Engineer: This site on bacterial holo-[acyl-carrier-protein] synthase mixes greasy, largely helical surfaces with charges of both signs. How can an antibody Fv satisfy both?

The target: MEIGVDCIPISRFKNIEKNKNLLKKIFTEKEMEYCLKRKPSKQHFAVRFAAKEAILKALYPLNIILPLNQIEILNQEKTGQPYVNIKNLPKKLNIKLSLSHAGNMAIAHALIYK

The starting design: VH: QVQLQESGPGLVKPSETLSLTCTVSGGKQSNKGDAWGWIRQPPGKGLEWIGSIFRNGIAYYNPSLKSRVTISVDTSKNQFSLKMNSMTAADTAVYYCARSIRAESLRFFGFLSRGFLYWGQGTLVTVSS VL: QSALTQPPSVSGAPGQRVAISCTGSSANIVFVAELHWYQQLPRTAPKLLIYGFGKRPSGVPDRFSGSQSGTSASLVITGLQPEDEADYFCQSPDFDTSPQVFGTGTKVTVL

Backbone model:
């Protein structure tokens, strides 16, 4: 069982939508579509970035390192609950995710188990 | 006091494999979270990071070199090694081994992108027929 | 091509202040990574001068300092000394290209 946590200031994502090349390096098309439809978009990008960082910290002890745009953070259509989609995961793992923000801070917690 | 020493051949023929070893001495305390790296410098030019390895054997590489580079660690001998396949004249450089400091940031990219505090003196590797 | 750009050279008289810039690509604009600075005297290995966001290893004089603004960082040398004539490199990650990138390097000349 592995855990990871990350937090990041939401303000770092001010004007992120102006940098399309950076967005594509970090986020998938589905993630960008979700975030850009919401105003303001910055908190939605920030919390997904924190989620990807938390997941990488939890995957590292398992010898797994992935590009950020291969870790997709999506929301359930009915509940809005966040979940993780990773296409090239080399072994079967369960990933649970909890996201929050307060003031200028976004935080994500990842739990990885078999 | 940590000391690093590169060893290996100074001359390699084109298309052959370079094999270098870094021997670490004087380091006693916990090395948890430390990374050991290989960096090269062509004569008169800048520094290029080749790759790094943690004590647990997890290595990560400069993507431009990844297809032909392998870094490994032998904790019983306090050594780590570089193998680089398919050498060409463009690979002629001084090769340094180095040991990182502990990361200041708990962010993942900060964890990977560490400053190198301890360096070997470097070894010139010439690739020539 | 490096993702971290430095001026090729900077010069100053003894006692003066010089600054060396290190500018990240667009991939580094949003996220401030740890950035490190190295001094390399002729025919020697690089020496770590500044790590993280401006910390100095033991033995580095306080006339060397790091600062950061926006997508750029600077190494500042105050009270420039003849022995500061060397090459200087920054180091930081680039999200897209490499987890560790060295800057293009700056030669400091003491006049």
């Amino acid at each position: 069982m592995e855990i990871g946590v990350d937090c990041i200031p939401i303000s770092r994502f001010k004007n992120i939508e102006k940098n399309k090349n950076l967005l594509k390096k970090i986020f998938t098309e589905k993630e960008m579509e979700y975030c850009l439809k919401r105003k303001p978009s910055k908190q939605h990008f920030a919390v997904r970035f924190a989620a990807k960082e938390a997941i990488l910290k939890a995957l590292y002890p398992l010898n797994i390192i992935l590009p950020l745009n291969q870790i997709e953070i999506l929301n359930q259509e009915k509940t809005g609950q966040p979940y993780v989609n990773i296409k090239n995961l080399p072994k079967k793992l369960n990933i649970k995710l909890s996201l929050s923000h307060a003031g200028n801070m976004a935080i994500a917690h990842a739990l990885i188990y078999k | 006091q940590v000391q690093l020493q590169e060893s290996g051949p100074g001359l390699v023929k084109p298309s052959e494999t370079l094999s270098l070893t870094c021997t670490v001495s004087g380091g006693k305390q916990s090395n948890k979270g430390d990374a050991w790296g290989w960096i090269r410098q062509p004569p008169g030019k800048g520094l290029e990071w080749i790759g790094s390895i943690f004590r647990n054997g997890i290595a990560y590489y400069n993507p431009s070199l990844k297809s032909r580079v392998t870094i490994s660690v032998d904790t019983s001998k306090n050594q780590f090694s570089l193998k680089m396949n398919s050498m060409t004249a463009a690979d002629t450089a001084v090769y340094y081994c180095a040991r990182s400091i502990r990361a200041e940031s708990l962010r993942f990219f900060g964890f990977l992108s560490r400053g190198f505090l301890y360096w070997g003196q470097g070894t010139l590797v010439t690739v020539s027929s | 091509q490096s993702a971290l750009t430095q001026p090729p050279s900077v010069s100053g008289a003894p006692g003066q202040r010089v600054a060396i810039s290190c500018t990240g690509s667009s991939a580094n604009i949003v996220f401030v990574a740890e950035l490190h600075w190295y001094q390399q005297l002729p025919r020697t290995a690089p020496k770590l001068l500044i790590y993280g966001f401006g910390k100095r290893p033991s033995g580095v004089p306080d006339r060397f300092s790091g600062s950061q603004s926006g997508t750029s960082a600077s190494l500042v040398i105050t009270g420039l000394q003849p022995e500061d004539e060397a090459d200087y490199f920054c180091q930081s990650p680039d999200f897209d290209t490499s987890p560790q990138v060295f800057g293009t390097g700056t030669k400091v000349t003491v006049l």

Analyst: Every structure and binding effect here comes from computation, not measurement. Numbering is sequential along each chain; binder residues are marked heavy or light, and unmarked ones are the target's.

Engineer: Does the first trial, heavy N56T + light N28Q + light I29L + light S98Y, compromise binding?

Analyst: No, it's a predicted improvement, and becomes the working design. Where serine had no steady contact, light Y98 lies against I65 and P67 and hydrogen-bonds to the L66 backbone. That reach may help, though four mutations share the result.

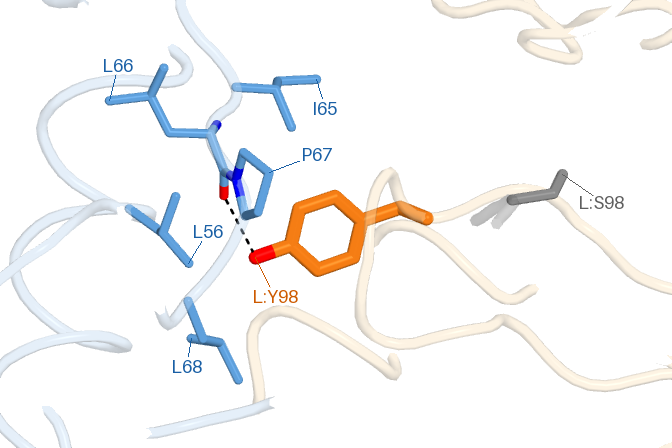
Light S98Y near I65, L66 and P67, with the old side chain gray (overlaid on the new pose), the new orange and the target blue. Only one of the repeated predictions is pictured each time, with dashes for its possible hydrogen bonds; the description keeps to bonds found in a majority of the models.

Engineer: Does heavy L106G + light V30A + light F95S strengthen the hold?

Analyst: No, predicted binding stays roughly level, so the working design stands. Heavy position 106 loses its backbone bond to K57, and light position 95 trades L22 and L68 for K25. The pose shifts, and new contacts with L56 and I65 perhaps compensate.

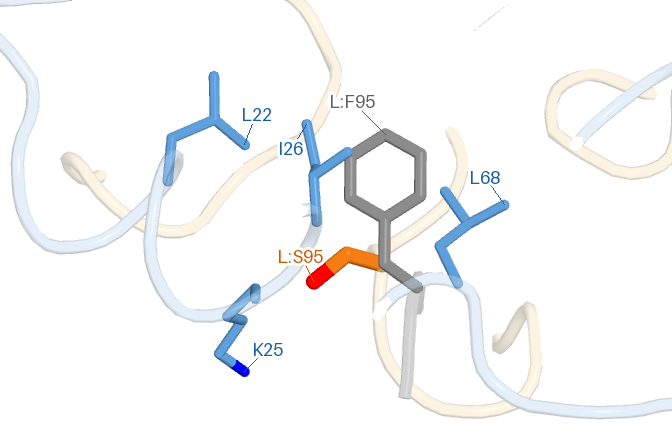
Light F95S beside L22, K25 and L68.

Engineer: Tell me plainly whether heavy R107L + light S26Q + light D96Y helps or harms.

Analyst: Harms, by prediction. Heavy R107 had salt bridges to D6 and E53, which leucine cannot make, and light S26 bonded to N19. The mutant has no reliable pose, so the cause stays open.

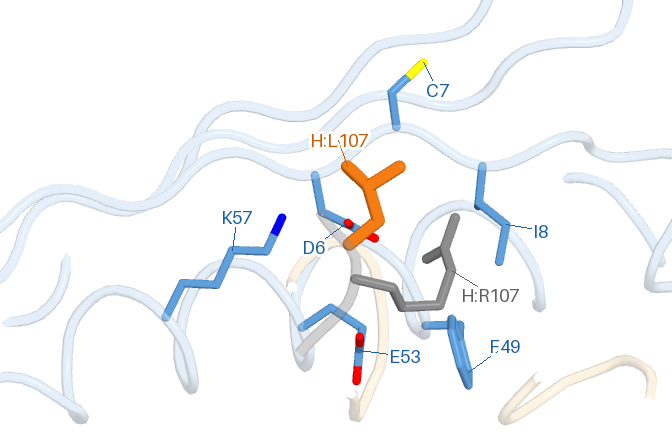
Heavy R107L near D6, C7 and E53.

Engineer: How does heavy L106M + heavy F108Y + light S26T + light D94I affect the bound state?

Analyst: It is predicted to be greatly destabilised, with no trustworthy pose. Heavy F108, in CDR-H3, sat against L56, K57, Y60 and I65, where an added hydroxyl may fit poorly. Isoleucine also cannot keep light D94's salt bridge to K25.

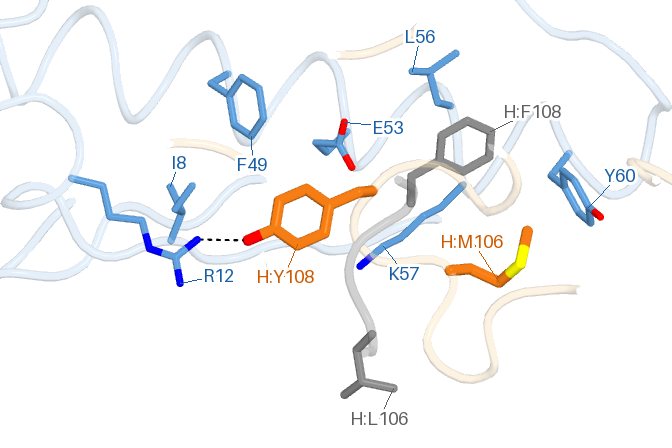
Heavy F108Y + heavy L106M near L56, K57 and Y60.

Engineer: Does heavy F108Y + light D94E + light Y98F damage the interface?

Analyst: Yes, predicted binding suffers, and the pose is again uncertain. The acid survives at light position 94, casting more suspicion on heavy F108Y, but light Y98 also loses its hydroxyl.

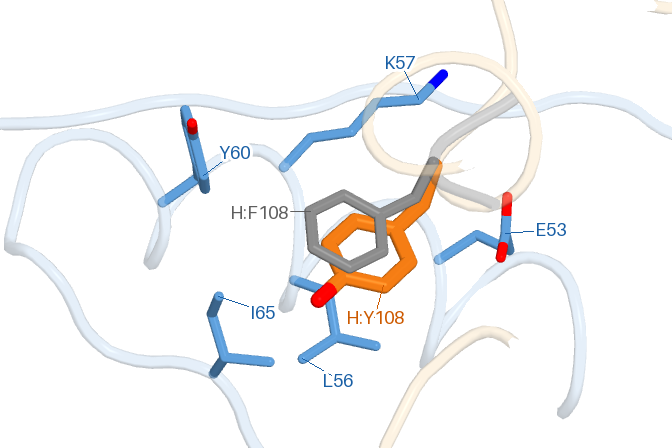
Heavy F108Y among L56, K57, Y60 and I65.

Engineer: Does heavy F108S + light V30P + light T97Q + light Y98F compromise binding?

Analyst: Yes, in the prediction. Heavy S108 only grazes D6 and E53, giving up the ring's hydrophobic contacts. Light F98 keeps I65 but loses P67 and the L66 bond. The pose shifts, and heavy R107 parts from D6.

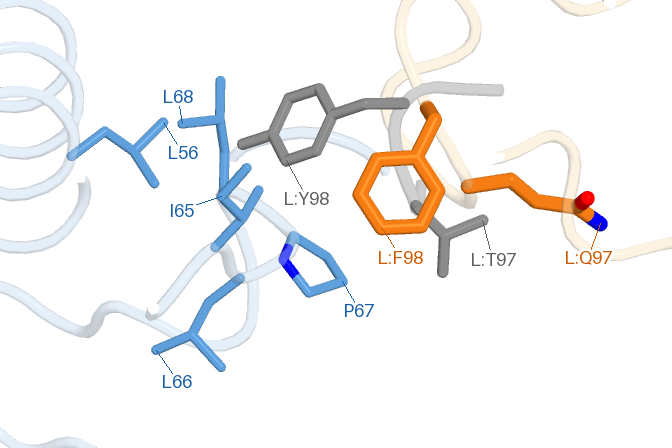
Light Y98F + light T97Q near I65, L66 and P67.

Engineer: Does heavy F54Y + heavy F108I + light D94L + light Y98S strengthen the hold?

Analyst: No, computed binding is far weaker, with no dependable pose. The mutations remove two contacting rings and the acid paired with K25. Tyrosine, serine and isoleucine at heavy position 108 all accompany losses, suggesting phenylalanine fits best, though none is tested alone.

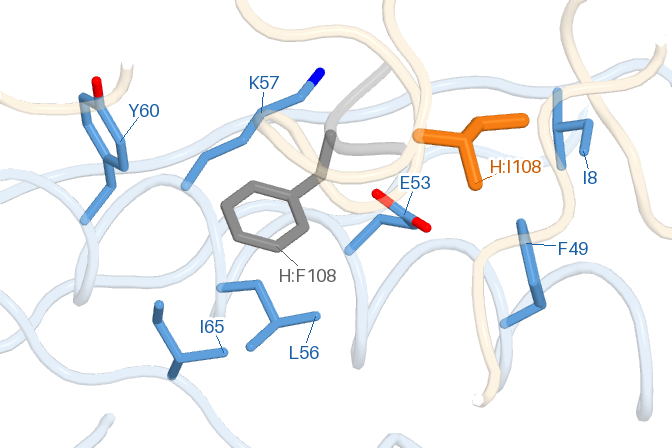
Heavy F108I near L56, Y60 and I65.

Engineer: Does heavy I58L + light F95I + light D96I help or harm?

Analyst: It helps greatly, by prediction, and becomes the working design. Heavy L58 moves from Y60 to N63 and I65, while heavy T56 gains a bond to N63. In CDR-L3, light I95 trades L22 for I26 and F49, keeping L68. Light I96 covers L22 and K25, where aspartate made only glancing contact with K25 and P67. Branched nonpolar side chains plausibly fill this greasy patch better.

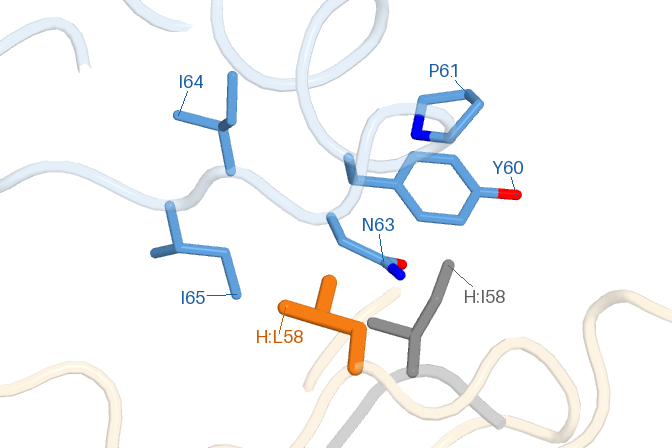
Heavy I58L beside Y60, N63 and I65.

Engineer: How would you characterise the impact of heavy R107S + light F31I + light Q100H?

Analyst: The modelled complex is stabilised, and this is now the working design. Heavy S107 gives up the salt bridges but removes a positive charge near R12, and the backbones of heavy F108 and heavy F109 gain bonds to E53. Light I31 keeps F13 and its backbone bond to R12, swapping I16 and L22 for F49. The arginine appears dispensable in this combination.

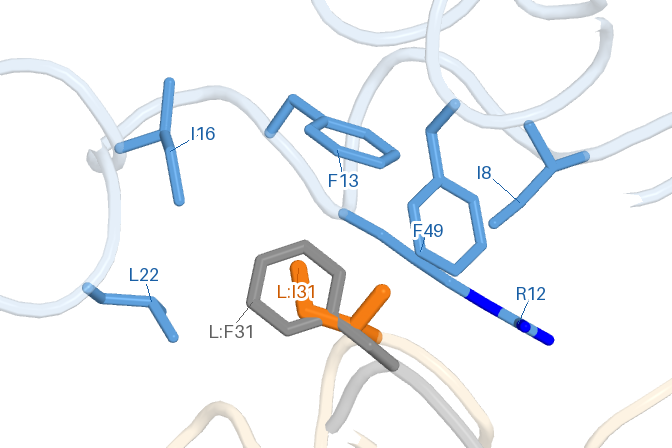
Light F31I near R12, F13 and F49.

Engineer: Does heavy Y60L + light V30G + light L35F damage the interface?

Analyst: Yes, predicted binding suffers badly. Heavy L60 packs closer to I65, but heavy L58 loses N63 and I65, and light G30 has no side chain to rest on R12. One local gain seems to be outweighed.

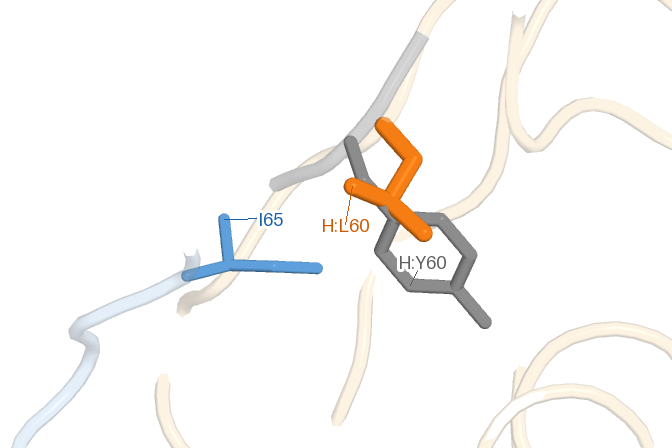
Heavy Y60L beside target I65.

Engineer: Does heavy L58T + heavy F111V + light V32L compromise binding?

Analyst: Yes, severely in the model. Heavy T58 bonds to N63 and the Y60 backbone, but heavy T56 loses its N63 bonds. Heavy V111 no longer reaches Y60, and light L32 merely brushes F49. The new polar contacts probably cannot repay those losses.

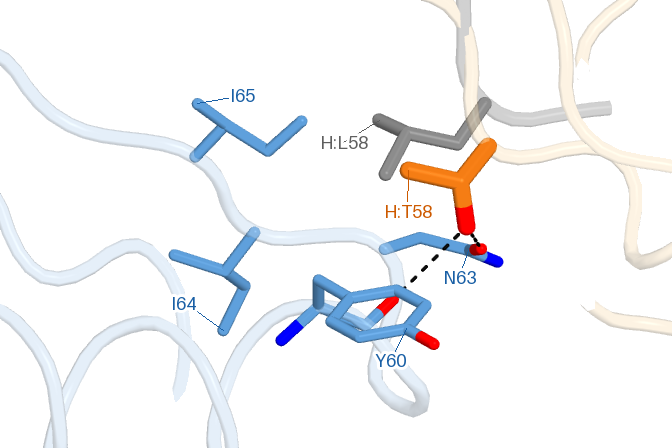
Heavy L58T beside Y60, N63 and I65.

Engineer: Does heavy T56L + light I31M + light I95V strengthen the hold?

Analyst: No, binding is predicted to be much weaker. Heavy L56 lacks threonine's hydroxyl and drops both N63 bonds, while the shorter light V95 loses L68. Light M31 keeps isoleucine's contacts, though light V32 leaves F49.

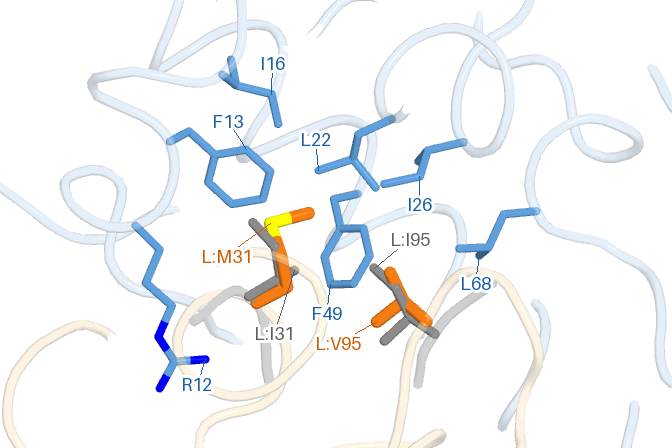
Light I31M + light I95V near F13, F49 and L68.

Engineer: Plainly, does heavy F54Y + heavy T56S + heavy R102S + light V30F help or harm?

Analyst: It harms predicted binding considerably. Heavy S56 keeps a hydroxyl but bonds to Y60 instead of N63. Heavy Y54 and light F30 retain their predecessors' partners, yet light I95 loses I26 and light I96 loses L22, suggesting looser seating.

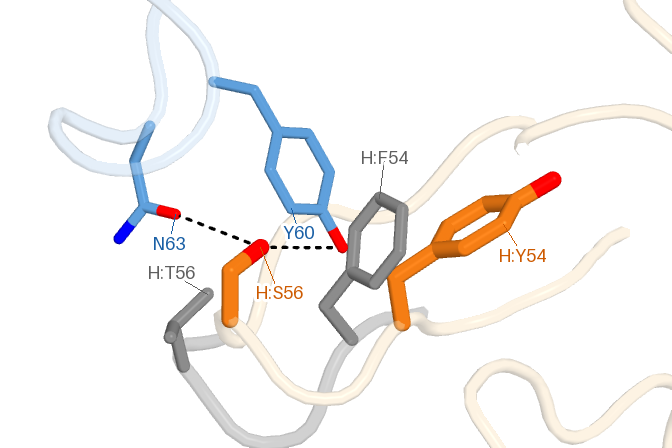
Heavy T56S + heavy F54Y near Y60 and N63.

Engineer: What does heavy F111Y + heavy L112R + light A27E + light I31V do to the bound state?

Analyst: It is strongly destabilised in the prediction, with no credible pose to inspect. Charges replace nonpolar residues bordering I65 and L22, which may be costly, and the contacts on Y60, F13 and F49 could also be disturbed.

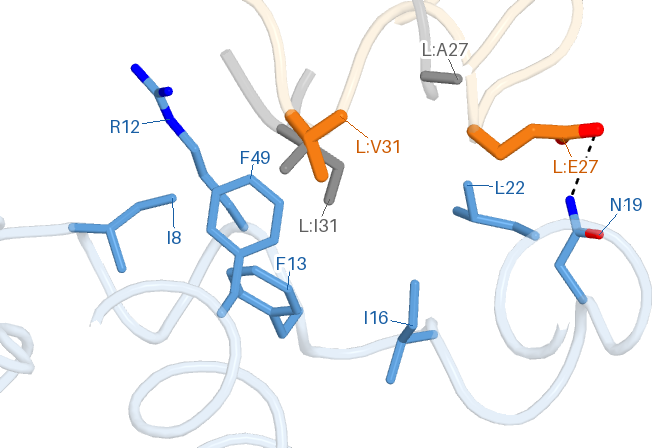
Light I31V + light A27E near F13, L22 and F49.

Engineer: Does heavy F54Y + heavy L58Q + heavy Y60R + heavy F111L damage the interface?

Analyst: Yes, computed binding suffers heavily. Heavy Q58 keeps only I65 of leucine's three partners, heavy Y54 scarcely meets Y60, and heavy T56 loses its N63 bonds. Heavy L111 still reaches Y60, so disruption of CDR-H2 is a plausible cause.

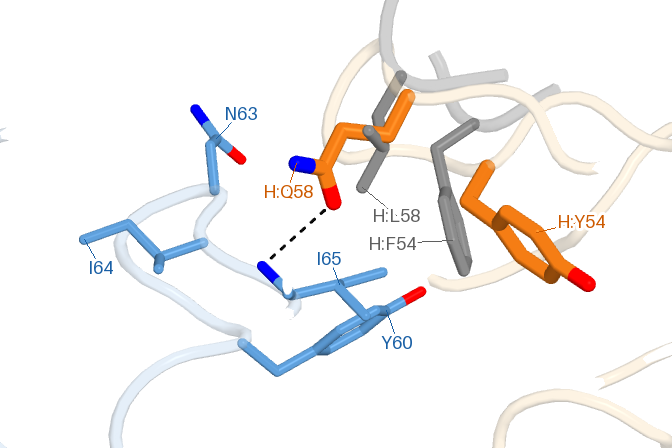
Heavy L58Q + heavy F54Y near Y60, N63 and I65, with the old binder overlaid on the new pose.

Engineer: Does heavy F54H + heavy F109M + light I95V compromise binding?

Analyst: Yes, sharply, by prediction. Heavy H54 adds a hydrogen bond to Y60, but heavy M109 loses the ring's contacts with L56 and L68 and the backbone bond to E53. Light V95 only skims its patch. Lost hydrophobic packing probably dominates.

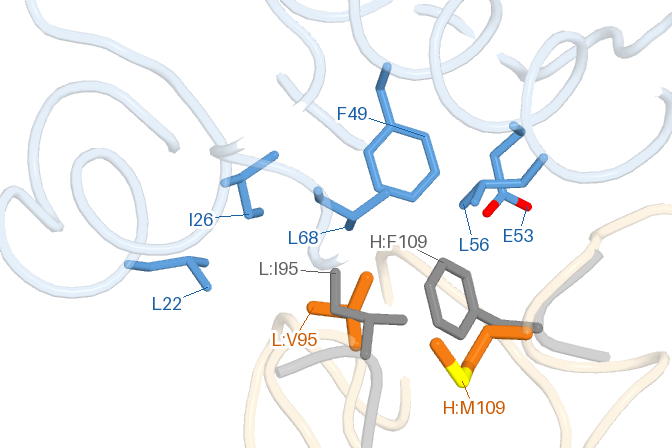
Heavy F109M + light I95V near E53, L56 and L68.

Engineer: Which design is best overall?

Analyst: The working design from the ninth trial, which also carries the first and eighth trials' mutations. It has a confidently modelled interface and far better predicted binding than the start.

Its sequence: VH: QVQLQESGPGLVKPSETLSLTCTVSGGKQSNKGDAWGWIRQPPGKGLEWIGSIFRTGLAYYNPSLKSRVTISVDTSKNQFSLKMNSMTAADTAVYYCARSIRAESLSFFGFLSRGFLYWGQGTLVTVSS VL: QSALTQPPSVSGAPGQRVAISCTGSSAQLVIVAELHWYQQLPRTAPKLLIYGFGKRPSGVPDRFSGSQSGTSASLVITGLQPEDEADYFCQSPDIITYPHVFGTGTKVTVL

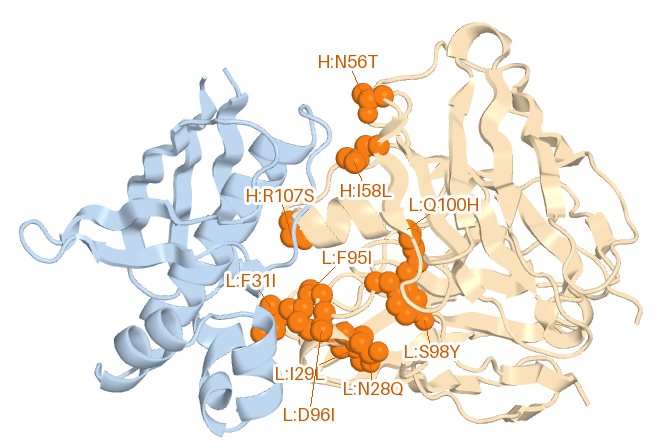
The whole final complex, target pale blue and binder pale orange, with side chains that differ from the start as orange spheres.

Engineer: What does this target want from a binder?

Analyst: The predictions favor phenylalanines at heavy positions 108 and 109 over L56, I65 and L68, with the CDR-H3 backbone bonding to E53 and K57. Around Y60 and N63, they favor heavy F54, heavy F111, heavy L58 and a hydrogen-bonding heavy T56. The patch of F13, L22, I26 and F49 suits branched nonpolar side chains: light I31, light V32, light I95 and light I96.

They argue against replacing those phenylalanines, shortening light I95 to valine, or trading packing for an extra hydrogen bond. Salt bridges to D6 and E53 appear optional. Since the mutations come in groups, each single-position preference remains an inference.